The target is a DUF2564 domain-containing protein from Bacillales.

Target sequence: MTQSDSSRQSQNPISSAQNSVENVHRAVSHALSHPTSQTLDEAQNAINKAEKSVDQATMHSDSSAVQQLAQELTEEEARLQNNQ

Starting antibody Fv, with each chain numbered sequentially: VH: QVQLVQSGAEVKKPGSSVKVSCKASGYTPSRVFFEWVRQAPGQGLEWMGIISLKYGDTDYNQRFKGRVTITADESTSTAYMELSSLRSEDTAVYYCARRSLPGNIGMRLWGQGTLVTVSS VL: DIVMTQTPLSLSVTPGQPASISCRSSQSLLDLNGINYLHWYLQKPGQSPQLLIYEASNRASGVPDRFSGSGSGTDFTLKISRVEAEDVGVYYCMQNLELPWTFGQGTKLEIK

Backbone model:
Amino acid sequence: MTQSDSSRQSQNPISSAQNSVENVHRAVSHALSHPTSQTLDEAQNAINKAEKSVDQATMHSDSSAVQQLAQELTEEEARLQNNQ
Amino acid sequence: QVQLVQSGAEVKKPGSSVKVSCKASGYTPSRVFFEWVRQAPGQGLEWMGIISLKYGDTDYNQRFKGRVTITADESTSTAYMELSSLRSEDTAVYYCARRSLPGNIGMRLWGQGTLVTVSS
Amino acid sequence: DIVMTQTPLSLSVTPGQPASISCRSSQSLLDLNGINYLHWYLQKPGQSPQLLIYEASNRASGVPDRFSGSGSGTDFTLKISRVEAEDVGVYYCMQNLELPWTFGQGTKLEIK
């Protein structure tokens, strides 16, 4: 078996998605506490990055853990939208 | 209520290409992934690849080494699988399957299969 | 690639009797969150595959409770407590921990 023929990336898609969703939580909380055009933009940028990261994790893993992350991201997006 | 409907059976010559379509009817969830699985006559299942409907990102089984290309059209909820440089061992039934979020884990929705016969 | 090995490859069962199918993976399918990336599919004669069990032990919607899955890590089992005529077909285990996703060879269940 020759696993040396495939390039192995060190990045873990689920861990990357988890980190992205955690960053969304921090950015949204900050924007709601200190609403400026910059904090709101940063929160939206964090959401956009996390959406793609969760999509990648879902492609690589069909699990309850990924479904939980997708749900959390949806809730954070709603938090931001409902307070604008 | 939601169905995956695949294009019809095809007979192909070695060295040619085939493109199989898979259309989802009904409601489209917010995150949808199409997967392709094939089954040679009397054989088991072999996973070929996956595409994200929204972002178009793909992953492939390296066994096919660039011979497979999966594409999708979000506006019609349709995925396509193209297999090039066909050989007789590519004779198989090709299935599409769908995963979605929010939704149930696993390939829960399967197309009817498309028989591709490669013969000279 | 993660190799999935099923035993037996063929199983002939009297209706009403139990059946058991084993699946072993070449490496652990258990992640750090305690999830086993092991799923069971049934392909009835002339049909597309259908999901039975996900994440080792959870029944998919509509799957009768006579089907159960167990195991963790590298060893997994699908059990049918009382086999019925509609259970005939080929059973596949499948892993989706590491690309490419791979299936076991299949276990053909027949009624004798």

All structures here, and the direction of every shift in binding, are computed predictions that no measurement has confirmed.

We begin with heavy I105L, in CDR-H3, which scores about level with the starting design. The isoleucine lies against target Asp62, Ser63, Ser64 and Gln67, where a loop runs into a helix. Leucine keeps all of these except Asp62, while heavy Arg31 loses a hydrogen bond to the backbone of target Glu51. The site seems to tolerate a differently branched hydrocarbon of the same size. The starting design remains our incumbent, the best so far.

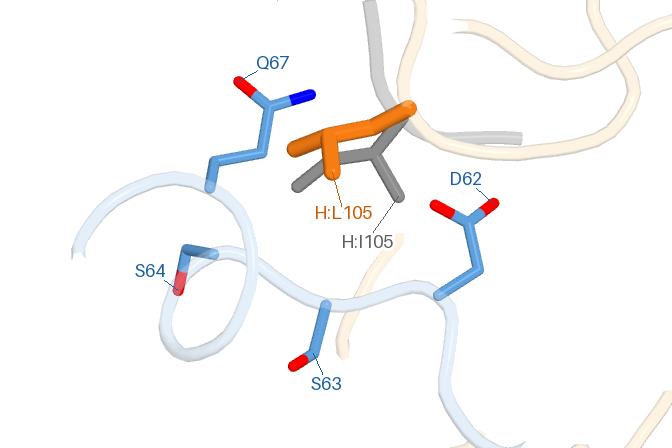
Heavy I105L beside target Asp62, Ser63, Ser64 and Gln67, with the old side chain gray, the new one orange and target residues blue. These views use one predicted model apiece and draw its polar contacts as dashes; the text counts only contacts that most of the models share.

The second trial pairs heavy F33M in CDR-H1 with heavy S52W in CDR-H2. Predicted affinity is essentially unchanged, and neither is kept. Heavy Phe33 covers target Asp55, Thr58 and Met59, whereas methionine reaches only Thr58. The tryptophan trades serine's hydrogen bond to target Asp55 for bonds to that residue's backbone and to Thr58, and it rests against Asp55 and Met59. One ring may be making up for the removal of the other.

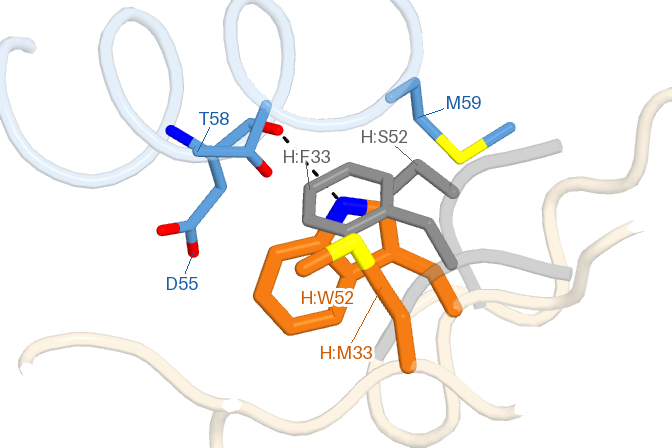
Heavy S52W and F33M with target Asp55, Thr58 and Met59.

Next come heavy S52T and heavy G103H, and the pair scores below the incumbent. Before the changes, heavy Ser52 hydrogen-bonds to target Asp55, and the backbone of heavy Gly103 in CDR-H3 bonds to target Gln67. The variant has no reliably predicted pose. Glycine allows backbone shapes that histidine finds difficult, which might matter here, but either change could be responsible.

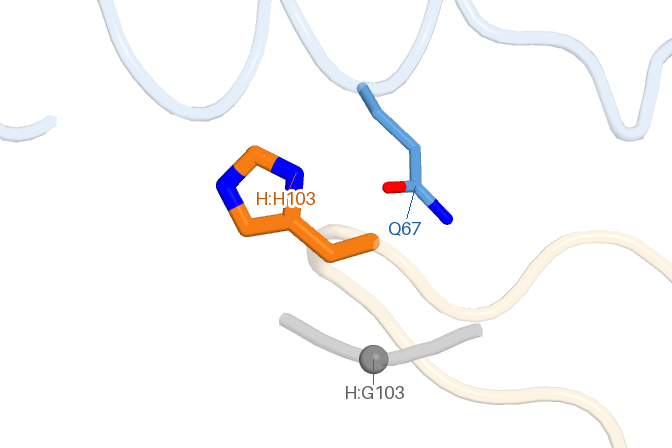
Heavy G103H near target Gln67, with the variant overlaid on the earlier design's pose.

Trial four combines heavy S52L with light L99K, in CDR-L3. Predicted affinity increases, and both changes enter the new incumbent. Heavy Leu52 rests against target Asp55 in place of the serine's hydrogen bond. Light Leu99 only grazes target His60, but lysine lies along it and hydrogen-bonds to the backbone of target Met59, a natural role for a long chain with a donor at its tip.

Elsewhere, heavy Leu101 picks up target Val54 and heavy Pro102 picks up target Ala70. Heavy Arg31 gives up target Val54 and the Glu51 backbone bond, and heavy Tyr55 leaves target Lys52. We cannot say how the gain divides between the two changes.

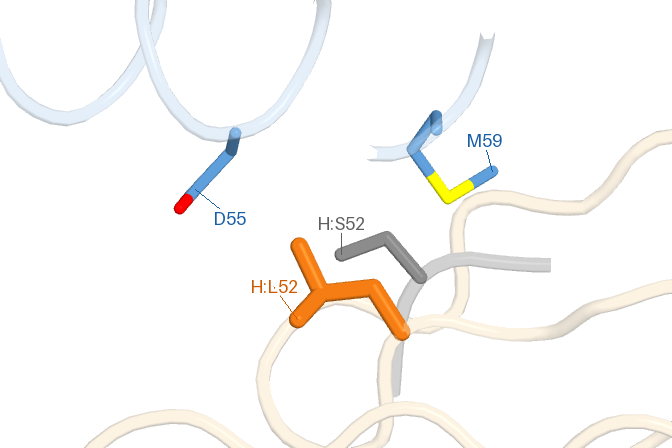
Heavy S52L with target Asp55 and Met59.

On this background we try heavy L101R, in CDR-H3, and it scores far below the incumbent. The leucine sits among target Val54, Asp55, Thr58 and Ala70, spanning the helices on either side of the loop. With arginine, the complex cannot be placed with confidence. Despite the nearby aspartate, this patch offers mostly small carbon-rich surfaces, probably a poor place to bury a long, charged side chain.

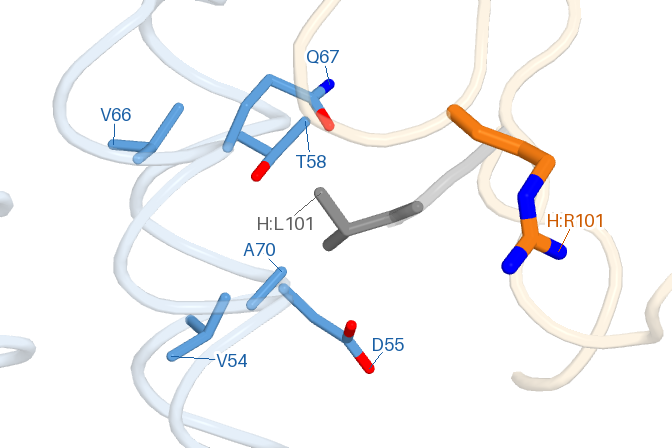
Heavy L101R, overlaid on the earlier design's pose, among target Val54, Asp55, Thr58, Val66, Gln67 and Ala70.

Trial six brings heavy F33Y together with heavy L101W. Predicted affinity decreases sharply. In the incumbent, heavy Phe33 lies on target Thr58 and Met59, and heavy Leu101 shares that threonine. Both replacements add bulk, so crowding against the helix is plausible, but there is no dependable pose to show it or to separate their effects.

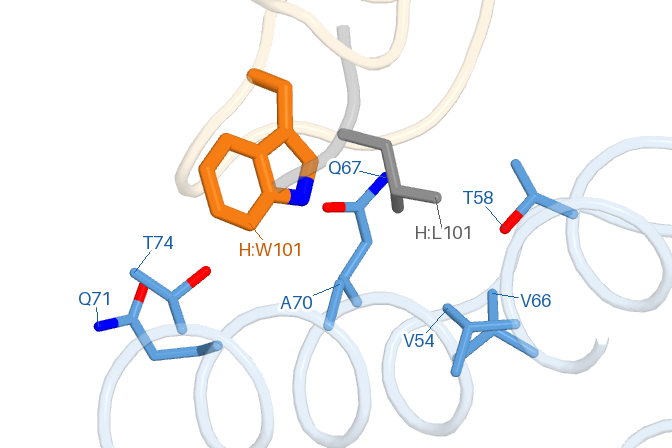
Heavy L101W, overlaid on the earlier design's pose, with target residues including Val54, Thr58, Ala70 and Thr74.

Now consider heavy R31E, a charge reversal in CDR-H1. It scores far below the incumbent. The arginine lies against target Glu51 and forms salt bridges with both Glu51 and Asp55, acids one helical turn apart. The variant's placement is uncertain, but a glutamate here would be expected to turn that attraction into repulsion.

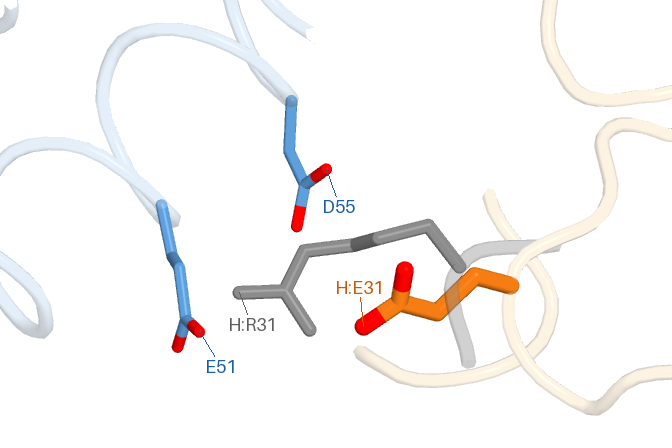
Heavy R31E with target Glu51 and Asp55.

With heavy D57E in CDR-H2 and heavy P102M in CDR-H3, predicted affinity decreases steeply. Heavy Asp57 ordinarily hydrogen-bonds to target Gln56, and heavy Pro102 sits against target Ala70. No trustworthy pose emerges for the pair. The longer acid may overshoot its partner, or the loop may miss proline's rigidity, and this trial cannot distinguish the two.

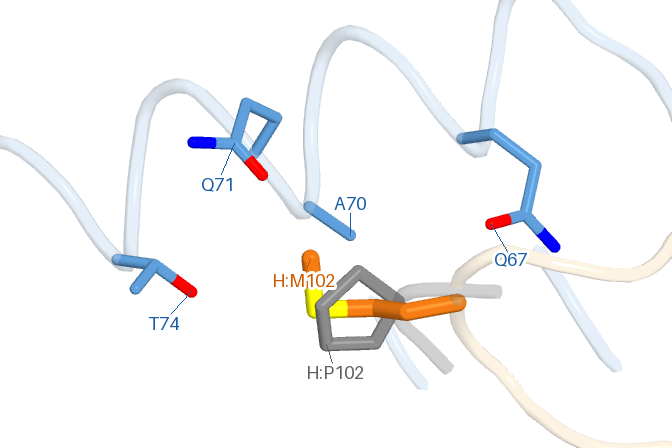
Heavy P102M with target Gln67, Ala70, Gln71 and Thr74.

Trial nine is light W101L, in CDR-L3, and the result is a large decrease in predicted affinity. The tryptophan lies against target His60, at the end of a helix. We have no reliable view of the leucine's contacts. Since leucine is also hydrophobic, the inference is that the broad ring matters, either for meeting the histidine or for supporting the neighbouring antibody loops.

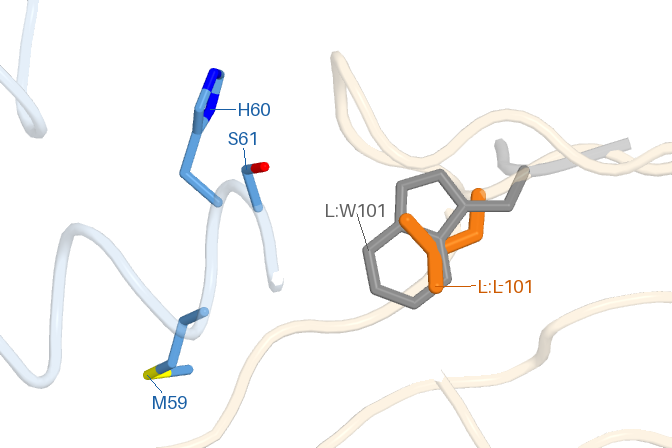
Light W101L with target Met59, His60 and Ser61.

In the same loop, light N96D and light L97G together score far below the incumbent. Light Asn96 bonds through its backbone to target Ser61 and also hydrogen-bonds to the backbone of target Asp62, while light Leu97 just brushes Ser61. The variant's pose is unresolved. Aspartate would remove a side-chain donor and bring negative charge near an acid, and glycine could loosen the loop, so both are suspects.

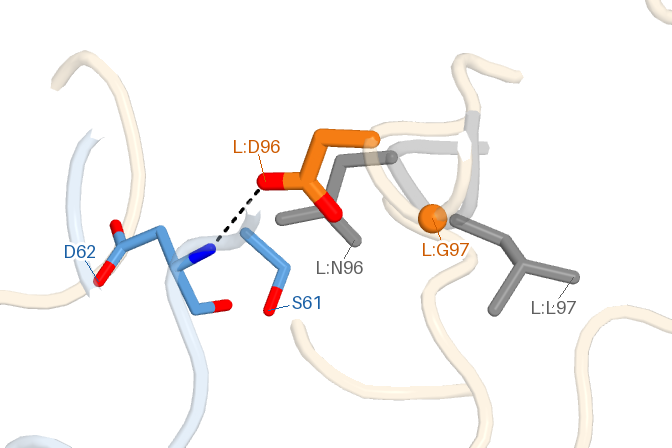
Light N96D and L97G with target Ser61 and Asp62.

Trial eleven joins heavy T58F in CDR-H2 to light I35H in CDR-L1. Predicted affinity decreases greatly. Both original residues are peripheral: heavy Thr58 scarcely reaches target Met59, and light Ile35 skims target Ser63, Ser64 and Ala65. The variant gives no convincing pose, and such faint contacts do not explain so large a loss.

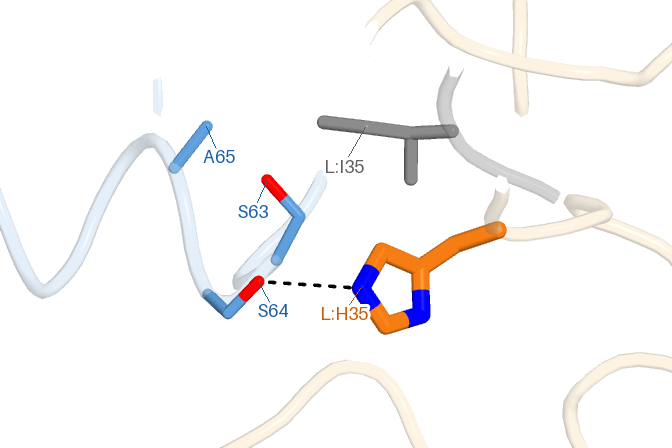
Light I35H with target Ser63, Ser64 and Ala65.

Heavy F33Y returns, this time with heavy R99S in CDR-H3, and the design scores far below the incumbent. Heavy Arg99 both lies against target Asp62 and forms a salt bridge with it. Serine may be too short to fill that space, though we lack a credible pose to check. Both trials containing F33Y fare badly, so an added hydroxyl near target Thr58 and Met59 could also be the cause.

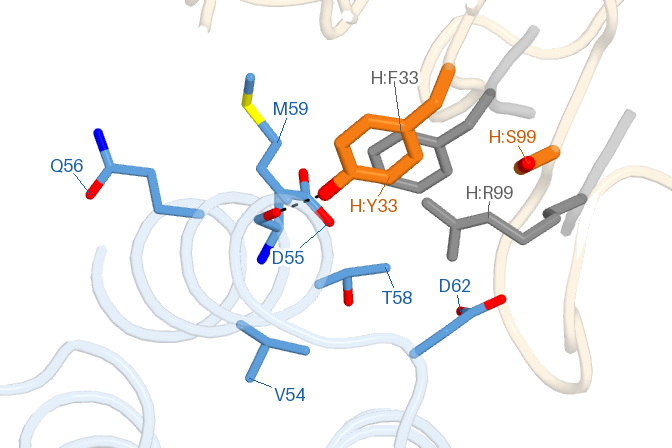
Heavy F33Y and R99S with target residues including Asp55, Thr58, Met59 and Asp62.

Trial thirteen couples heavy P102S with light L97M, and predicted affinity decreases by a wide margin. The changes replace the proline that meets target Ala70 and the leucine at the fringe of target Ser61. Their new contacts cannot be read with confidence. Serine is more polar and flexible than proline and might unsettle CDR-H3, but the methionine cannot be excluded.

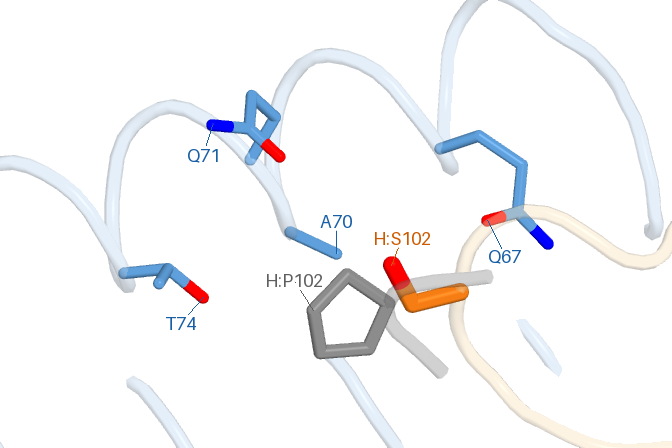
Heavy P102S with target Gln67, Ala70, Gln71 and Thr74.

Next are heavy R31K and heavy D57N. This variant scores far below the incumbent. Lysine retains the positive charge that faces target Glu51 and Asp55, and asparagine could in principle still bond to target Gln56, yet no firm pose is found. Perhaps arginine's reach and forked tip are needed, or perhaps the charge on heavy Asp57 is.

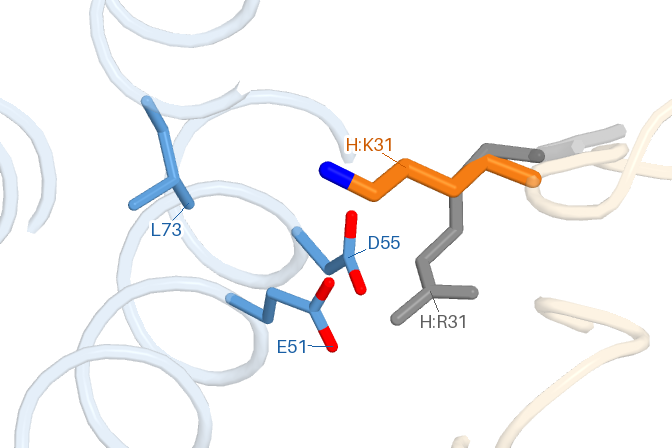
Heavy R31K with target Glu51, Asp55 and Leu73.

Trial fifteen makes the single change heavy P102E, and predicted affinity decreases sharply. Proline offers a compact nonpolar ring to the methyl group of target Ala70, while glutamate's position cannot be established. Here the loss does belong to this one site. All three replacements tried remove the ring, consistent with a need for its shape or its restraint on the backbone.

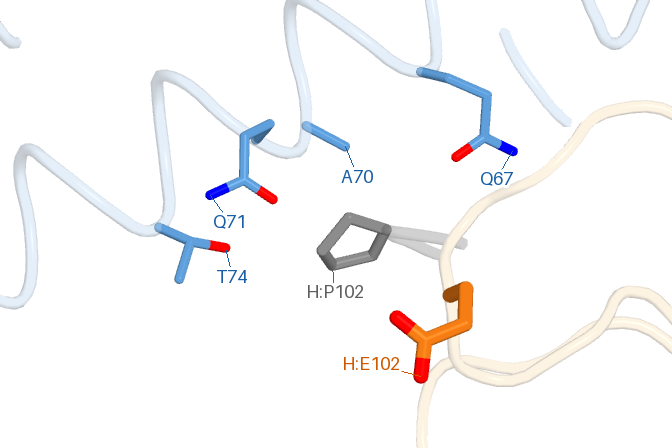
Heavy P102E, overlaid on the earlier design's pose, with target Gln67, Ala70, Gln71 and Thr74.

Trial sixteen makes the single change heavy R99L, which scores above the incumbent and is carried forward. Leucine still lies against target Asp62, although the salt bridge is gone. The backbone of heavy Ser100 gains a hydrogen bond to target Gln67, and heavy Ile105 loses touch with target Ser64. A salt bridge has to repay the cost of stripping water from its charges, and this one may not. Leucine plausibly fills the space while letting the loop settle differently.

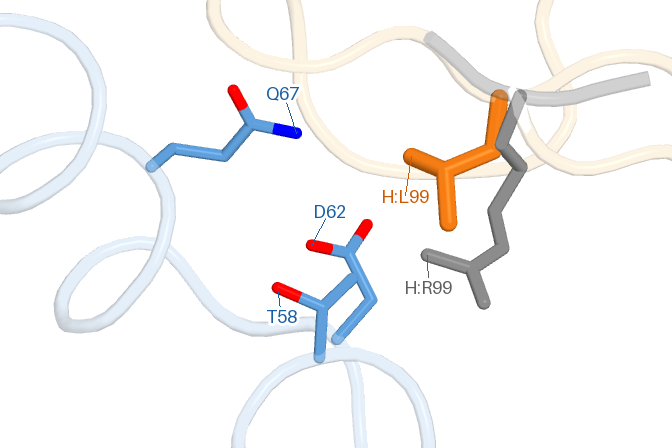
Heavy R99L with target Thr58, Asp62 and Gln67.

In CDR-L1, light I35L and light Y37N together bring a large decrease in predicted affinity. The leucine makes fuller contact with target Ser64 and Ala65, but asparagine hardly reaches target Ser61 and Ser63, which the tyrosine ring covers.

The pose also shifts. Target Asp62 gains a salt bridge with heavy Arg108 and a hydrogen bond with light Asn96, but it comes close to the like charge of heavy Glu35. The backbone bonds from heavy Ser100 to target Gln67 and from heavy Gly106 to target Asp62 disappear. The new contacts apparently fail to make up for the disturbed fit, and both changes are dropped.

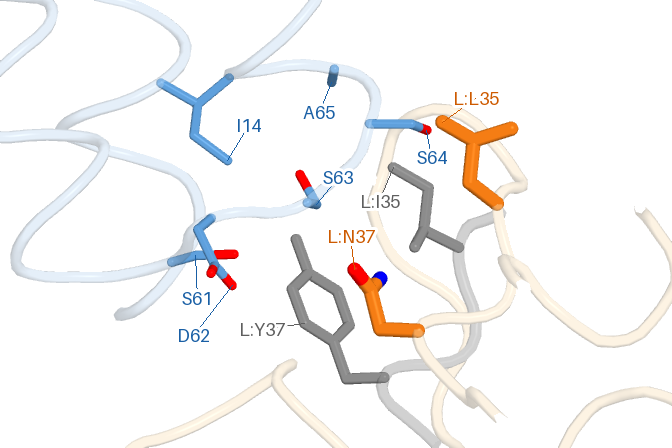
Light Y37N and I35L with target Ile14 and Ser61 through Ala65.

Heavy P29L, in CDR-H1, leaves predicted affinity about where it is. Neither proline nor leucine makes a lasting contact with the target, which probably accounts for the indifference. The incumbent stays.

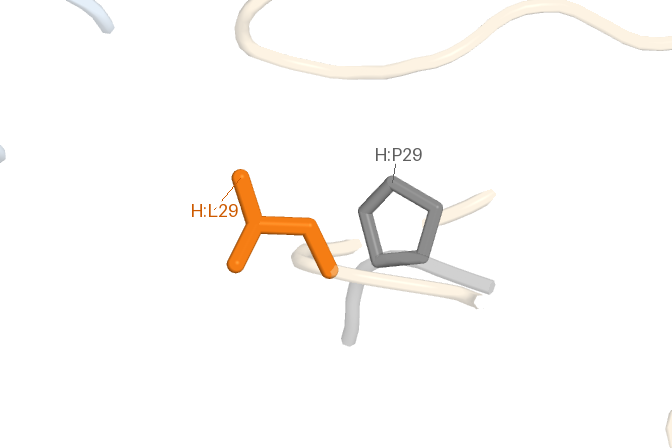
Heavy P29L, with no target residue close enough to be drawn.

The best design overall is therefore the one from trial sixteen, carrying heavy S52L, heavy R99L and light L99K. It scores far above the start, and its interface is predicted with moderate confidence.

Final sequence: VH: QVQLVQSGAEVKKPGSSVKVSCKASGYTPSRVFFEWVRQAPGQGLEWMGIILLKYGDTDYNQRFKGRVTITADESTSTAYMELSSLRSEDTAVYYCARLSLPGNIGMRLWGQGTLVTVSS VL: DIVMTQTPLSLSVTPGQPASISCRSSQSLLDLNGINYLHWYLQKPGQSPQLLIYEASNRASGVPDRFSGSGSGTDFTLKISRVEAEDVGVYYCMQNLEKPWTFGQGTKLEIK

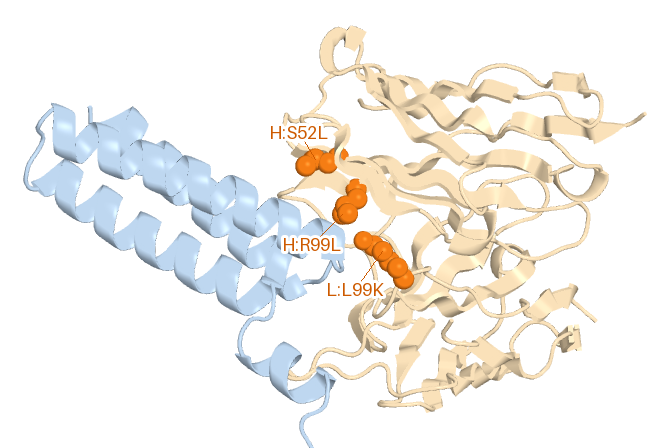
The whole final complex, with the target pale blue, the binder pale orange and side chains that differ from the start as orange spheres.

So what does this target want from a binder? Along the helix from target Glu51 to His60, the predictions favor arginine at heavy 31 facing the acids and tryptophan at light 101 near the histidine. They also favor leucine at heavy 52 with lysine at light 99, tested only as a pair. Heavy Phe33 and Ile50 supply nonpolar cover for target Met59, and heavy Asp57 bonds to target Gln56. Toward target Ala70, the preference is for the compact nonpolar side chains of heavy Leu101 and Pro102.

Around target Ser61 to Gln67, the favored design relies on close fit and hydrogen bonds, using the CDR-H3 backbone and light Tyr37, Glu55 and Asn96. Leucine is preferred to arginine at heavy 99, even beside target Asp62, and either isoleucine or leucine serves at heavy 105.

The predictions argue against glutamate at heavy 31 or 102, arginine at heavy 101, and trading the ring at light 101 for leucine. Tyrosine at heavy 33, tryptophan at heavy 101, an acid at light 96 and a short side chain at light 37 also look best avoided, though that evidence comes only from paired changes.